# Editing a minibinder against a bacterial 2-iminobutanoate/2-iminopropanoate deaminase

The binder covered a patch of helices and loops on its target, a bacterial 2-iminobutanoate/2-iminopropanoate deaminase. Leucines and a histidine offered surface for packing, while arginines and acidic side chains offered charged partners. The 63-residue minibinder met this patch mainly with its strands and their connecting loops.

Target sequence: MQRITAALAGPQPVGPYSQAVVTGHLVFTAGQIPANPHGQIPADFSDQVRQTLRNLGAVLEAAGSGLDRLVKVNAYLTDPAQLEPFNAVYRELLGHAPPARTTVCVQLWGVALEIDCVAAVREAP

Starting binder sequence: MLRKVSDDTYRYEKGDLVIILVKLKPDNPDYSPDNPYDVFIFNGGRSRAEAKAEAEELLRELQ

Backbone model:
Amino acid sequence: MQRITAALAGPQPVGPYSQAVVTGHLVFTAGQIPANPHGQIPADFSDQVRQTLRNLGAVLEAAGSGLDRLVKVNAYLTDPAQLEPFNAVYRELLGHAPPARTTVCVQLWGVALEIDCVAAVREAP
Amino acid sequence: MLRKVSDDTYRYEKGDLVIILVKLKPDNPDYSPDNPYDVFIFNGGRSRAEAKAEAEELLRELQ
């Protein structure tokens, strides 16, 4: 079992947890928020969705996986009115090969959006 | 073929390789006048290096 505590090109963890854990062929990620590696969050919500998915991708790449290997996505929103703009960006980026997804509306710690996932490691050539 | 799918988004597909380019707005923290695109790469059956090289060529086409 491998623990990825930080991705070189990705965000740093904001608490006492690994960014990803690899067990067998599966990668389980921590929740990603819309902060870039310098801690900056774009003002526009659609840009926040893109940044969060980019962060997820960086964590997956550090774990030997990628956005092309998603199995399950869990999305956490704070405002039900943001579901439609979330889906619009999500469809644009992941709609060609969508993973399974759960989306819920919950309270978060000072951010509008969080996403975690399960993905498959990339197969050897 | 690189296709414009919205005002700020371009999509490229070749077999199972998918590359999506999103033009960043100037108020985005990651915006740079020299490289104003956010890039999402879905390798498919290609290596990461091959997929990145395709994305770099597409970015030149948009310049």
């Amino acid at each position: 079992m491998q623990r990825i505590t930080a991705a070189l090109a990705g965000p740093q963890p904001v608490g006492p947890y690994s960014q990803a854990v690899v067990t067998g062929h599966l990668v389980f990620t921590a929740g990603q928020i819309p902060a870039n590696p310098h801690g900056q969050i774009p003002a526009d919500f659609s840009d926040q969705v893109r940044q969060t998915l980019r962060n997820l991708g960086a964590v997956l790449e550090a774990a030997g996986s990628g956005l092309d290997r998603l199995v399950k996505v869990n999305a956490y929103l704070t405002d039900p009115a943001q579901l439609e703009p979330f889906n619009a960006v999500y469809r644009e980026l992941l709609g060609h090969a969508p993973p399974a997804r759960t989306t819920v509306c919950v309270q978060l710690w000072g951010v509008a959006l969080e996403i975690d996932c399960v993905a498959a490691v990339r197969e050897a050539p | 073929m690189l296709r414009k799918v919205s005002d700020d988004t371009y999509r490229y597909e070749k077999g199972d390789l998918v590359i999506i380019l999103v033009k960043l707005k100037p108020d985005n923290p990651d915006y740079s006048p020299d490289n104003p695109y956010d890039v999402f790469i879905f390798n498919g059956g290609r290596s990461r290096a091959e997929a990145k090289a395709e994305a770099e060529e597409l970015l030149r086409e948009l310049q």

All structures and binding outcomes here were predicted by a model, and none was measured. Each step edited the parent, the best design up to that point, and was compared with it. Edits were carried forward only where stated.

## Step 1: p.Asp30Leu

The binder's loop residue Asp30 made a hydrogen bond to target Asn36 and a salt bridge with target Arg54. With p.Asp30Leu, the design was less likely to bind, by the model, and had no reliable placement on the target. Leucine can make neither interaction, which probably left the loop less well anchored.

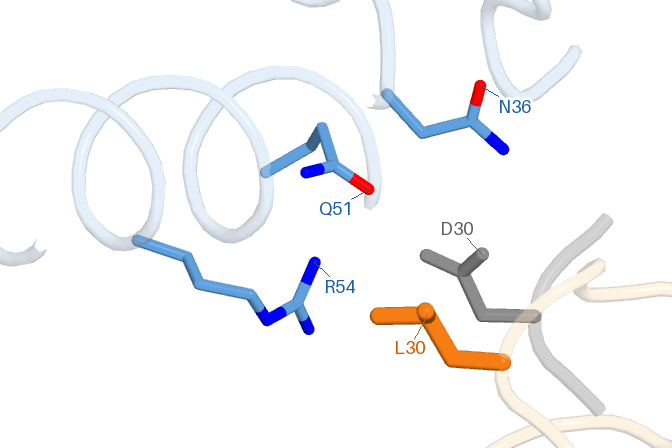
Close-up of p.Asp30Leu, with the old side chain in gray, the new one in orange, and target Asn36, Gln51 and Arg54 in blue. Dashes in these pictures mark polar contacts in a single prediction; a bond that most other predictions lack is treated as absent in the text.

## Step 2: p.Phe42Val

In the binder's fourth strand, p.Phe42Val replaced a ring that lay against target Leu67, Asp68, Leu94 and His96. The predicted likelihood of binding fell. The model could not settle on an arrangement, but a short valine would hardly span the surface that the ring had covered.

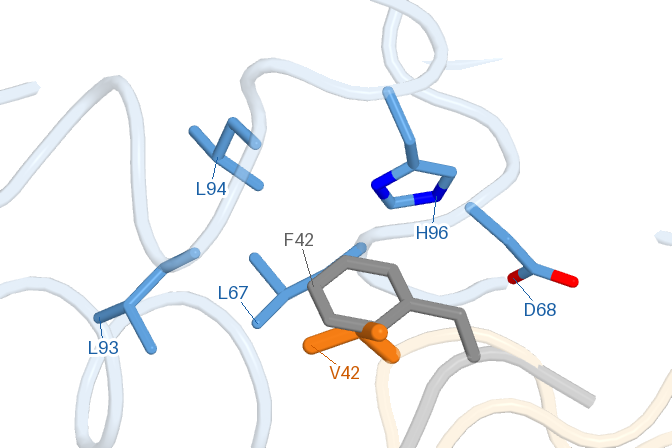
The p.Phe42Val edit beside target Leu67, Asp68, Leu93, Leu94 and His96.

## Step 3: p.Asp30Leu and p.Arg48Leu

Here p.Asp30Leu, at the contact with target Asn36 and Arg54, was paired with p.Arg48Leu in the binder's helix. Arg48 packed against and salt-bridged target Glu61, while lying near the like charge of target Arg122. The model judged the pair far less likely to bind, and its placement was uncertain. The drop exceeded that for p.Asp30Leu alone, suggesting that losing the Glu61 bridge added to the damage.

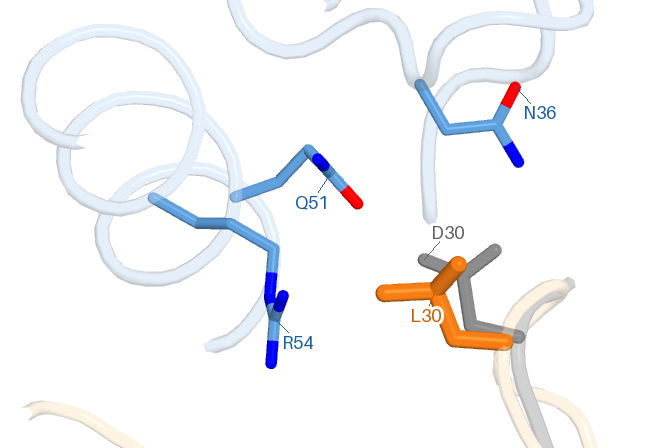
The p.Asp30Leu edit with target Asn36, Gln51 and Arg54.

## Step 4: p.Ile20Val

Ile20, in the binder's third strand, rested on target Leu93, and p.Ile20Val shortened it by one carbon. The design was about as likely to bind as the parent, by the model. Valine still reached Leu93, and the backbone of binder Asn43 gained a hydrogen bond to target Asp68. Either branched, nonpolar side chain apparently sufficed.

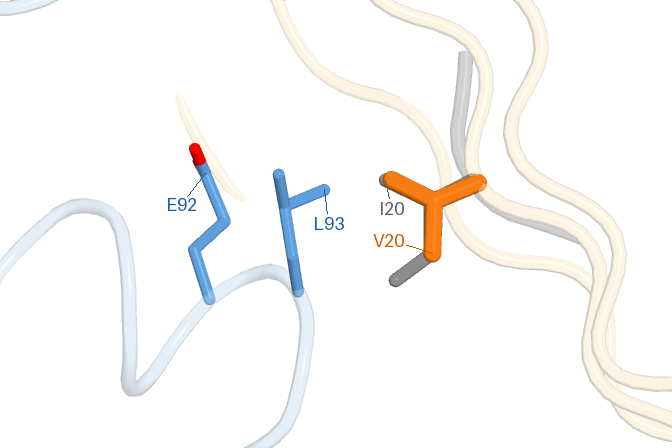
The p.Ile20Val edit near target Glu92 and Leu93.

## Step 5: p.Arg48Lys

With p.Arg48Lys, another positive residue replaced the helix arginine that bridged to target Glu61 near target Arg122. Predicted binding was essentially unchanged. Lysine kept the salt bridge but lost both the packing on Glu61 and the closeness to Arg122. Taken with step 3, this suggested that charge mattered more here than the exact side chain.

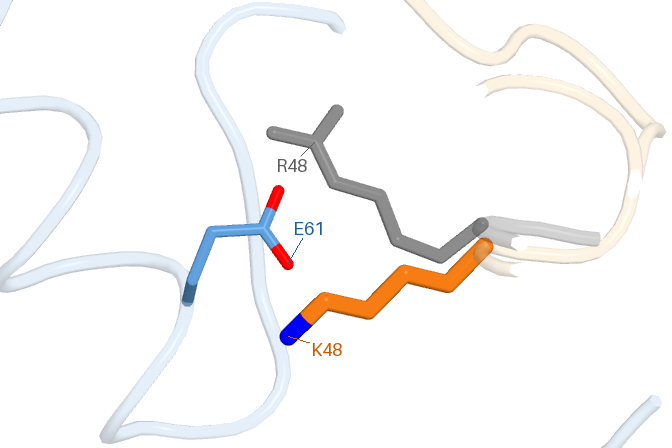
The p.Arg48Lys edit opposite target Glu61.

## Step 6: p.Phe40Tyr

The binder's Phe40, in the fourth strand, packed against target Arg50, Leu53, Arg54 and Leu93. Adding a hydroxyl through p.Phe40Tyr made binding less likely in the model's view, and no dependable pose emerged. The ring probably sat among the leucines and the nonpolar stems of the arginines, with little room or polar support for a hydroxyl.

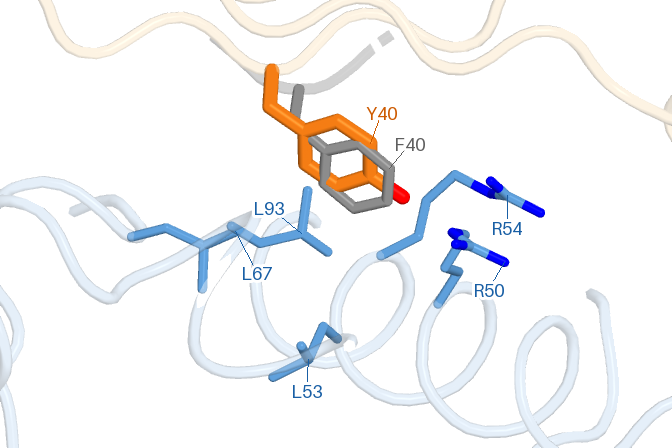
The p.Phe40Tyr edit among target Arg50, Leu53, Arg54, Leu67 and Leu93.

## Step 7: p.Val5Arg

In the binder's first strand, p.Val5Arg changed a residue that only grazed target Glu92. The model found the design neither more nor less likely to bind. Arginine made no persistent contact with the target, so a nearby opposite charge was not enough to produce a salt bridge.

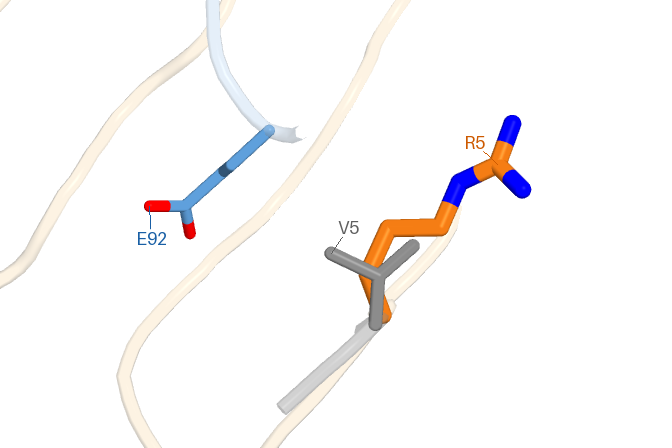
The p.Val5Arg edit near target Glu92.

## Step 8: p.Val22Ser and p.Asp38Glu

This step combined p.Val22Ser in the binder's third strand with p.Asp38Glu in its fourth. Val22 packed on target Arg50, and Asp38 lay against target Arg54 and salt-bridged it. The predicted chance of binding stayed about level. Serine only brushed Arg50, whereas the longer glutamate kept its hold on Arg54 and also reached Arg50. One edit may have offset the other, but neither was tested alone.

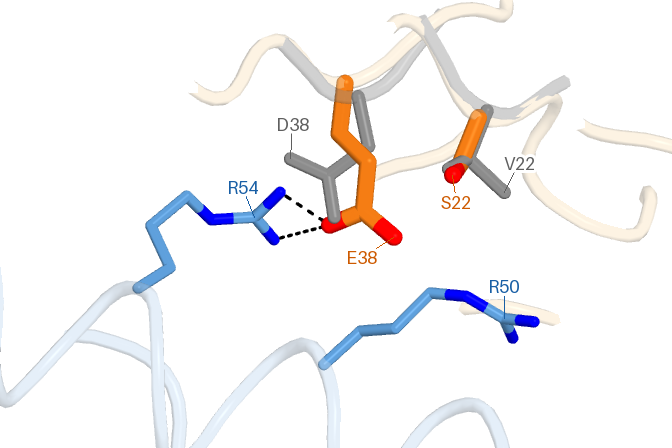
The p.Asp38Glu and p.Val22Ser edits with target Arg50 and Arg54.

## Step 9: p.Asn43Arg

The binder's loop residue Asn43 made only glancing contact with target Asp68 and Arg122. After p.Asn43Arg, the design was more likely to bind, by the model, and became the parent.

Arg43 formed a salt bridge with target Glu61 and packed against Arg122 despite their shared charge. The backbone of binder Gly44 gained a hydrogen bond to Arg122, and binder Arg48 was no longer close to that arginine. The new interactions probably outweighed any repulsion.

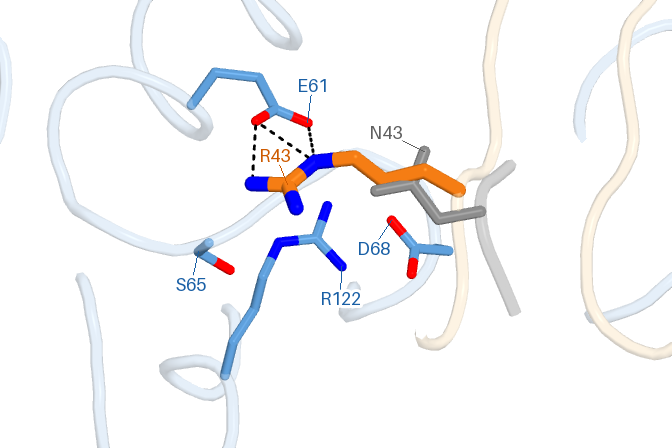
The p.Asn43Arg edit with target Glu61, Ser65, Asp68 and Arg122.

## Step 10: p.Phe42Leu

The edit p.Phe42Leu put an aliphatic side chain in place of the binder's ring on target Leu67, Asp68, Leu94 and His96. Binding became far less likely, according to the model, which could not place the binder with confidence. Hydrophobicity alone seemed insufficient, pointing to a need for the broad, flat face of phenylalanine.

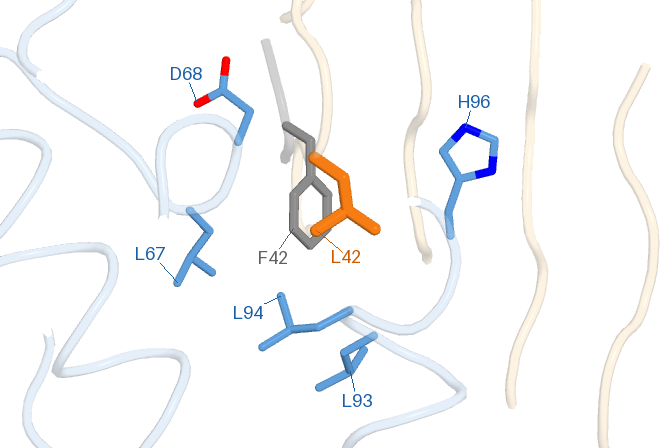
The p.Phe42Leu edit against target Leu67, Asp68, Leu93, Leu94 and His96.

## Step 11: p.Val18Thr and p.Phe42Thr

Both p.Val18Thr and p.Phe42Thr changed binder residues that packed on target His96. Val18 did so from the third strand, while Phe42 also covered target Leu67, Asp68 and Leu94. The model rated this design less likely to bind.

Thr18 had no lasting target contact, Thr42 kept only Asp68, and binder Arg11 lost His96 too. Uncovering the histidine and leucines was a plausible cause, though the shares of the two edits could not be separated.

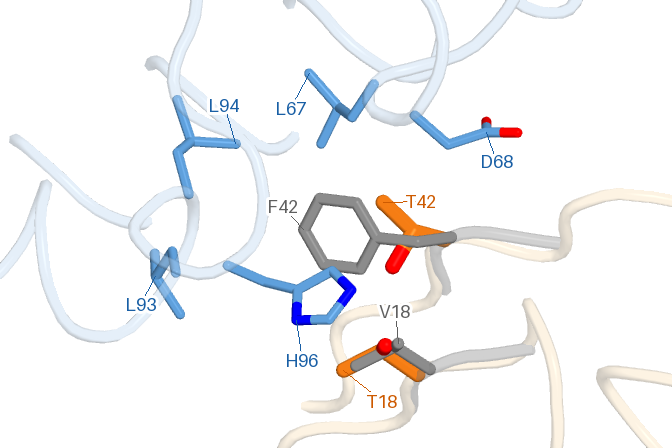
The p.Phe42Thr and p.Val18Thr edits with target Leu67, Asp68, Leu93, Leu94 and His96.

## Step 12: p.Phe40Leu

With p.Phe40Leu, a smaller nonpolar residue replaced the binder's ring among target Arg50, Leu53, Arg54 and Leu93. The design came out less likely to bind in the prediction. Leucine retained only Arg54, and binder Val18 came away from target His96. It seemed to underfill a site that, given the tyrosine result, demanded a close fit.

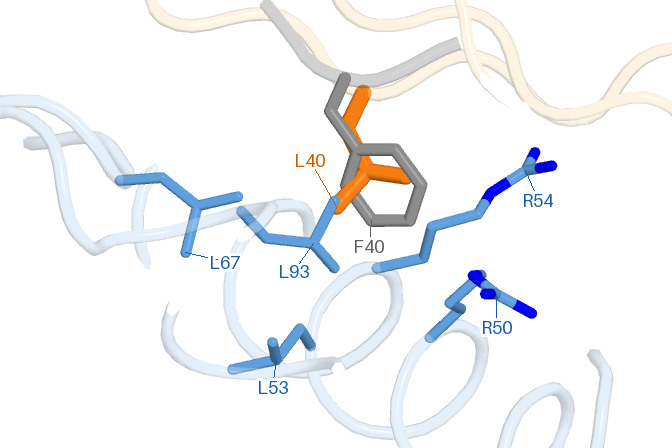
The p.Phe40Leu edit among target Arg50, Leu53, Arg54, Leu67 and Leu93.

## Step 13: p.Arg11Tyr

Arg11, in the binder's second strand, lay against target His96. The model made the p.Arg11Tyr design more likely to bind, and it took over as parent, with Arg43 retained. Tyrosine packed on the same histidine, so the contacts alone did not explain the gain. A rigid aromatic ring may have suited the imidazole better than a flexible, charged chain.

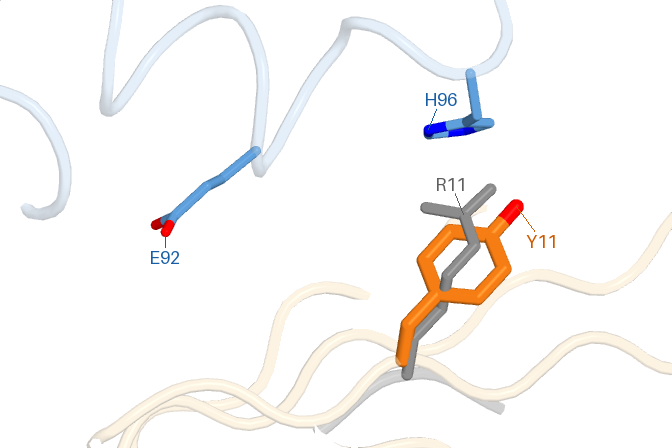
The p.Arg11Tyr edit near target Glu92 and His96.

## Step 14: p.Asp8Gln and p.Glu56Arg

Next came p.Asp8Gln in a binder loop and p.Glu56Arg in its helix. Neither original residue had a stable target contact in the parent, although Asp8 had been near target Glu92 in the starting design. Together the edits raised the predicted likelihood of binding, and both passed into the new parent.

Gln8 just skimmed target Arg50, and Arg56 made no consistent contact, leaving the gain unexplained by direct interactions. A less negative binder might have been favorable, but neither edit could be credited individually.

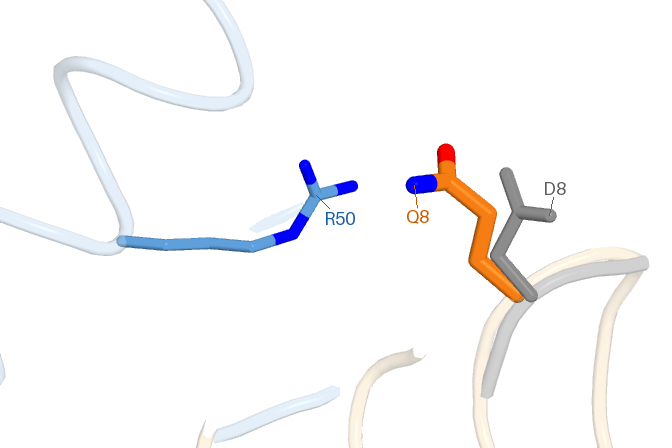
The p.Asp8Gln edit near target Arg50.

## Step 15: p.Phe40Asp and p.Phe42Val

The edits p.Phe40Asp and p.Phe42Val replaced both of the binder's fourth-strand rings, which together stretched from target Arg50 and Arg54 across the leucines to His96. By the model, the result was far less likely to bind, and it had no trustworthy pose. Much of the nonpolar contact was presumably gone, and aspartate may have been costly to bury beside leucines, even with arginines nearby.

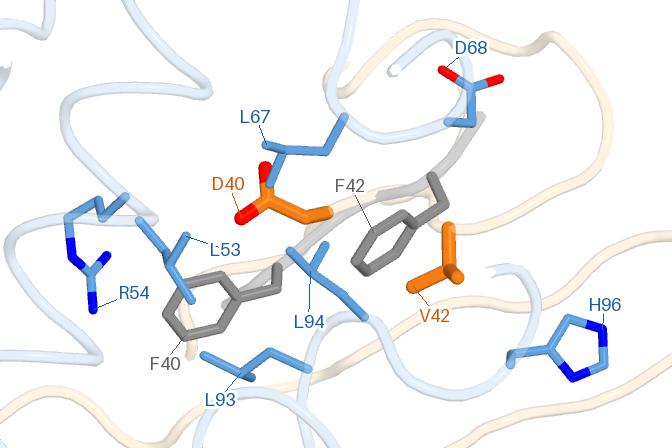
The p.Phe40Asp and p.Phe42Val edits with target Leu53, Arg54, Leu67, Asp68, Leu93, Leu94 and His96.

## Step 16: p.Tyr11Leu

The binder's Tyr11 packed on target His96, and p.Tyr11Leu exchanged its ring for a branched chain. Binding was predicted to be less likely. Leucine did not stay in contact with the target, and binder Gly44 lost its backbone hydrogen bond to target Arg122. Arginine and tyrosine had both reached His96, so length and a flat end group probably counted for more than hydrophobicity.

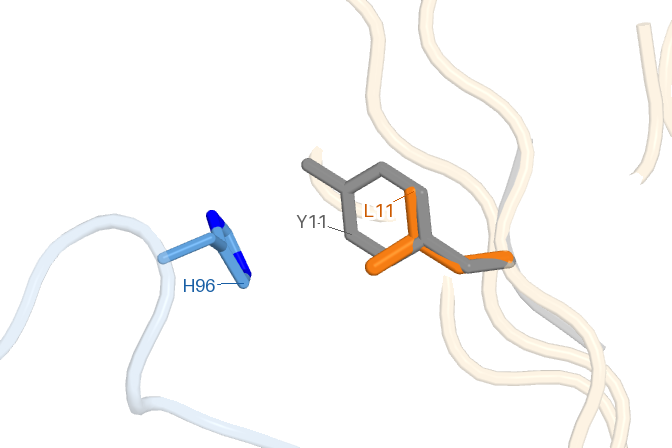
The p.Tyr11Leu edit beside target His96.

## Step 17: p.Phe42His

With p.Phe42His, a smaller, polar ring took the binder's position over target Leu67, Asp68, Leu94 and His96. This left the design less likely to bind, by the model. Histidine kept the packing except on Leu94, and hydrogen-bonded to His96 and the backbone of target Leu93. Those bonds apparently did not make up for the larger nonpolar face of phenylalanine.

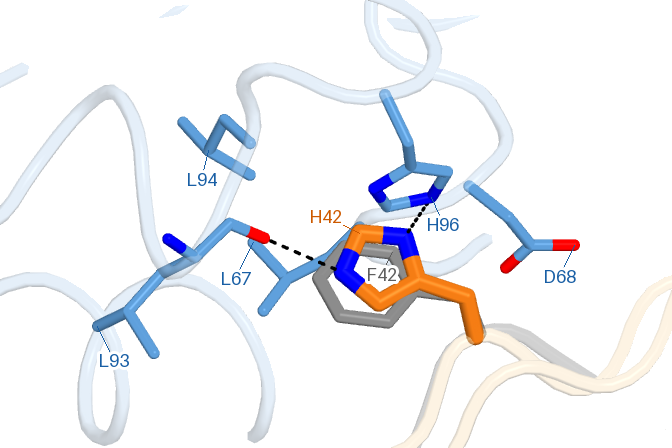
The p.Phe42His edit with target Leu67, Asp68, Leu93, Leu94 and His96.

## Step 18: p.Asp30Tyr and p.Phe40Trp

This step joined p.Asp30Tyr, at the binder's link to target Asn36 and Arg54, with p.Phe40Trp, at its contact with target Arg50, Leu53, Arg54 and Leu93. The modelled likelihood of binding dropped sharply.

Tyr30 hydrogen-bonded to target Gln51 and lay on Arg54, but the Asn36 bond and the salt bridge were gone. Trp40 kept the old contacts and added target Leu67. Elsewhere, binder Ser6, Val22 and Pro29 lost target Glu92, Arg50 and Gln40, respectively. The added bulk may have shifted the interface, though neither edit was isolated.

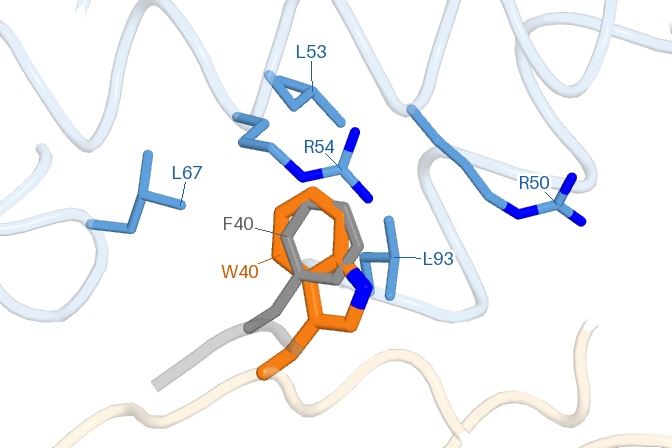
The p.Phe40Trp edit among target Arg50, Leu53, Arg54, Leu67 and Leu93.

## Step 19: p.Asn28Leu

The binder's loop residue Asn28 hydrogen-bonded to target Asp47. The model considered the p.Asn28Leu design far less likely to bind. Leucine packed on target Pro42 and Asp47, while binder Pro29 lost Pro42. Binder Lys25 gained a salt bridge to Asp47, and binder Asp27 was no longer near that like charge, yet these changes did not compensate. The asparagine's hydrogen bond may have held the loop in position.

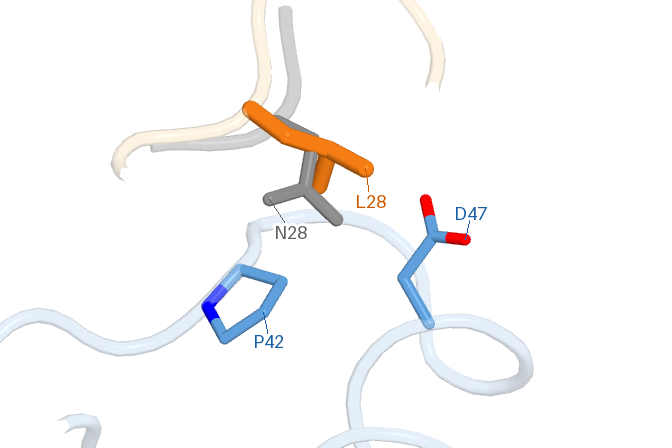
The p.Asn28Leu edit beside target Pro42 and Asp47.

## What this target wants from a binder

The best design was the parent from step 14, carrying p.Asp8Gln, p.Arg11Tyr, p.Asn43Arg and p.Glu56Arg. By the model, it was far more likely to bind than the starting design, and its interface was confidently predicted.

Final binder sequence: MLRKVSDQTYYYEKGDLVIILVKLKPDNPDYSPDNPYDVFIFRGGRSRAEAKAEARELLRELQ

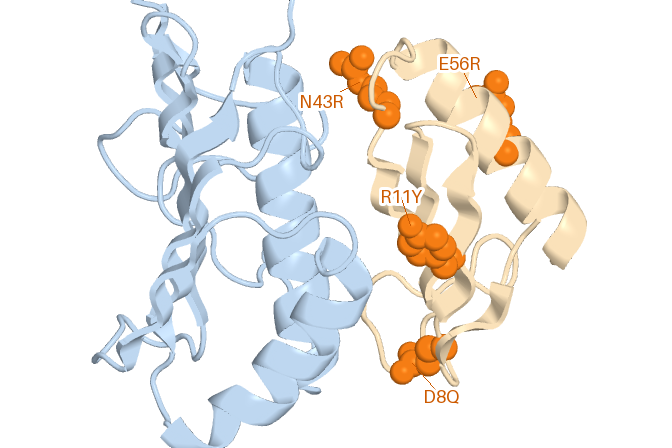
The final complex, with the target in pale blue, the binder in pale orange, and side chains that differ from the start as orange spheres.

The predictions favored a core of binder Phe40, set among target Arg50, Leu53, Arg54 and Leu93, and binder Phe42, covering target Leu67, Asp68, Leu94 and His96. Every design that replaced either ring fared worse. Beside them, tyrosine was preferred at binder position 11, joining Val18 on His96, while isoleucine or valine served at position 20 against Leu93.

Around that core, the model favored matched polar partners: binder Asn28 for target Asp47, Asp30 for Asn36 and Arg54, and an acid at position 38 for Arg54. Near target Glu61 it favored arginine at binder position 43 and, before that edit, accepted arginine or lysine at 48. Binder Ser6 and Thr9 bonded to target Glu92, and the Gly44 backbone to target Asp68 and Arg122, though these residues were never edited. Binder Gln8 and Arg56 were supported only as a pair.

The predictions argued against shrinking, enlarging or adding polarity to the two phenylalanines, and against trading the polar anchors for leucine. New contacts did not in themselves improve predicted binding when they came at the cost of well-matched ones.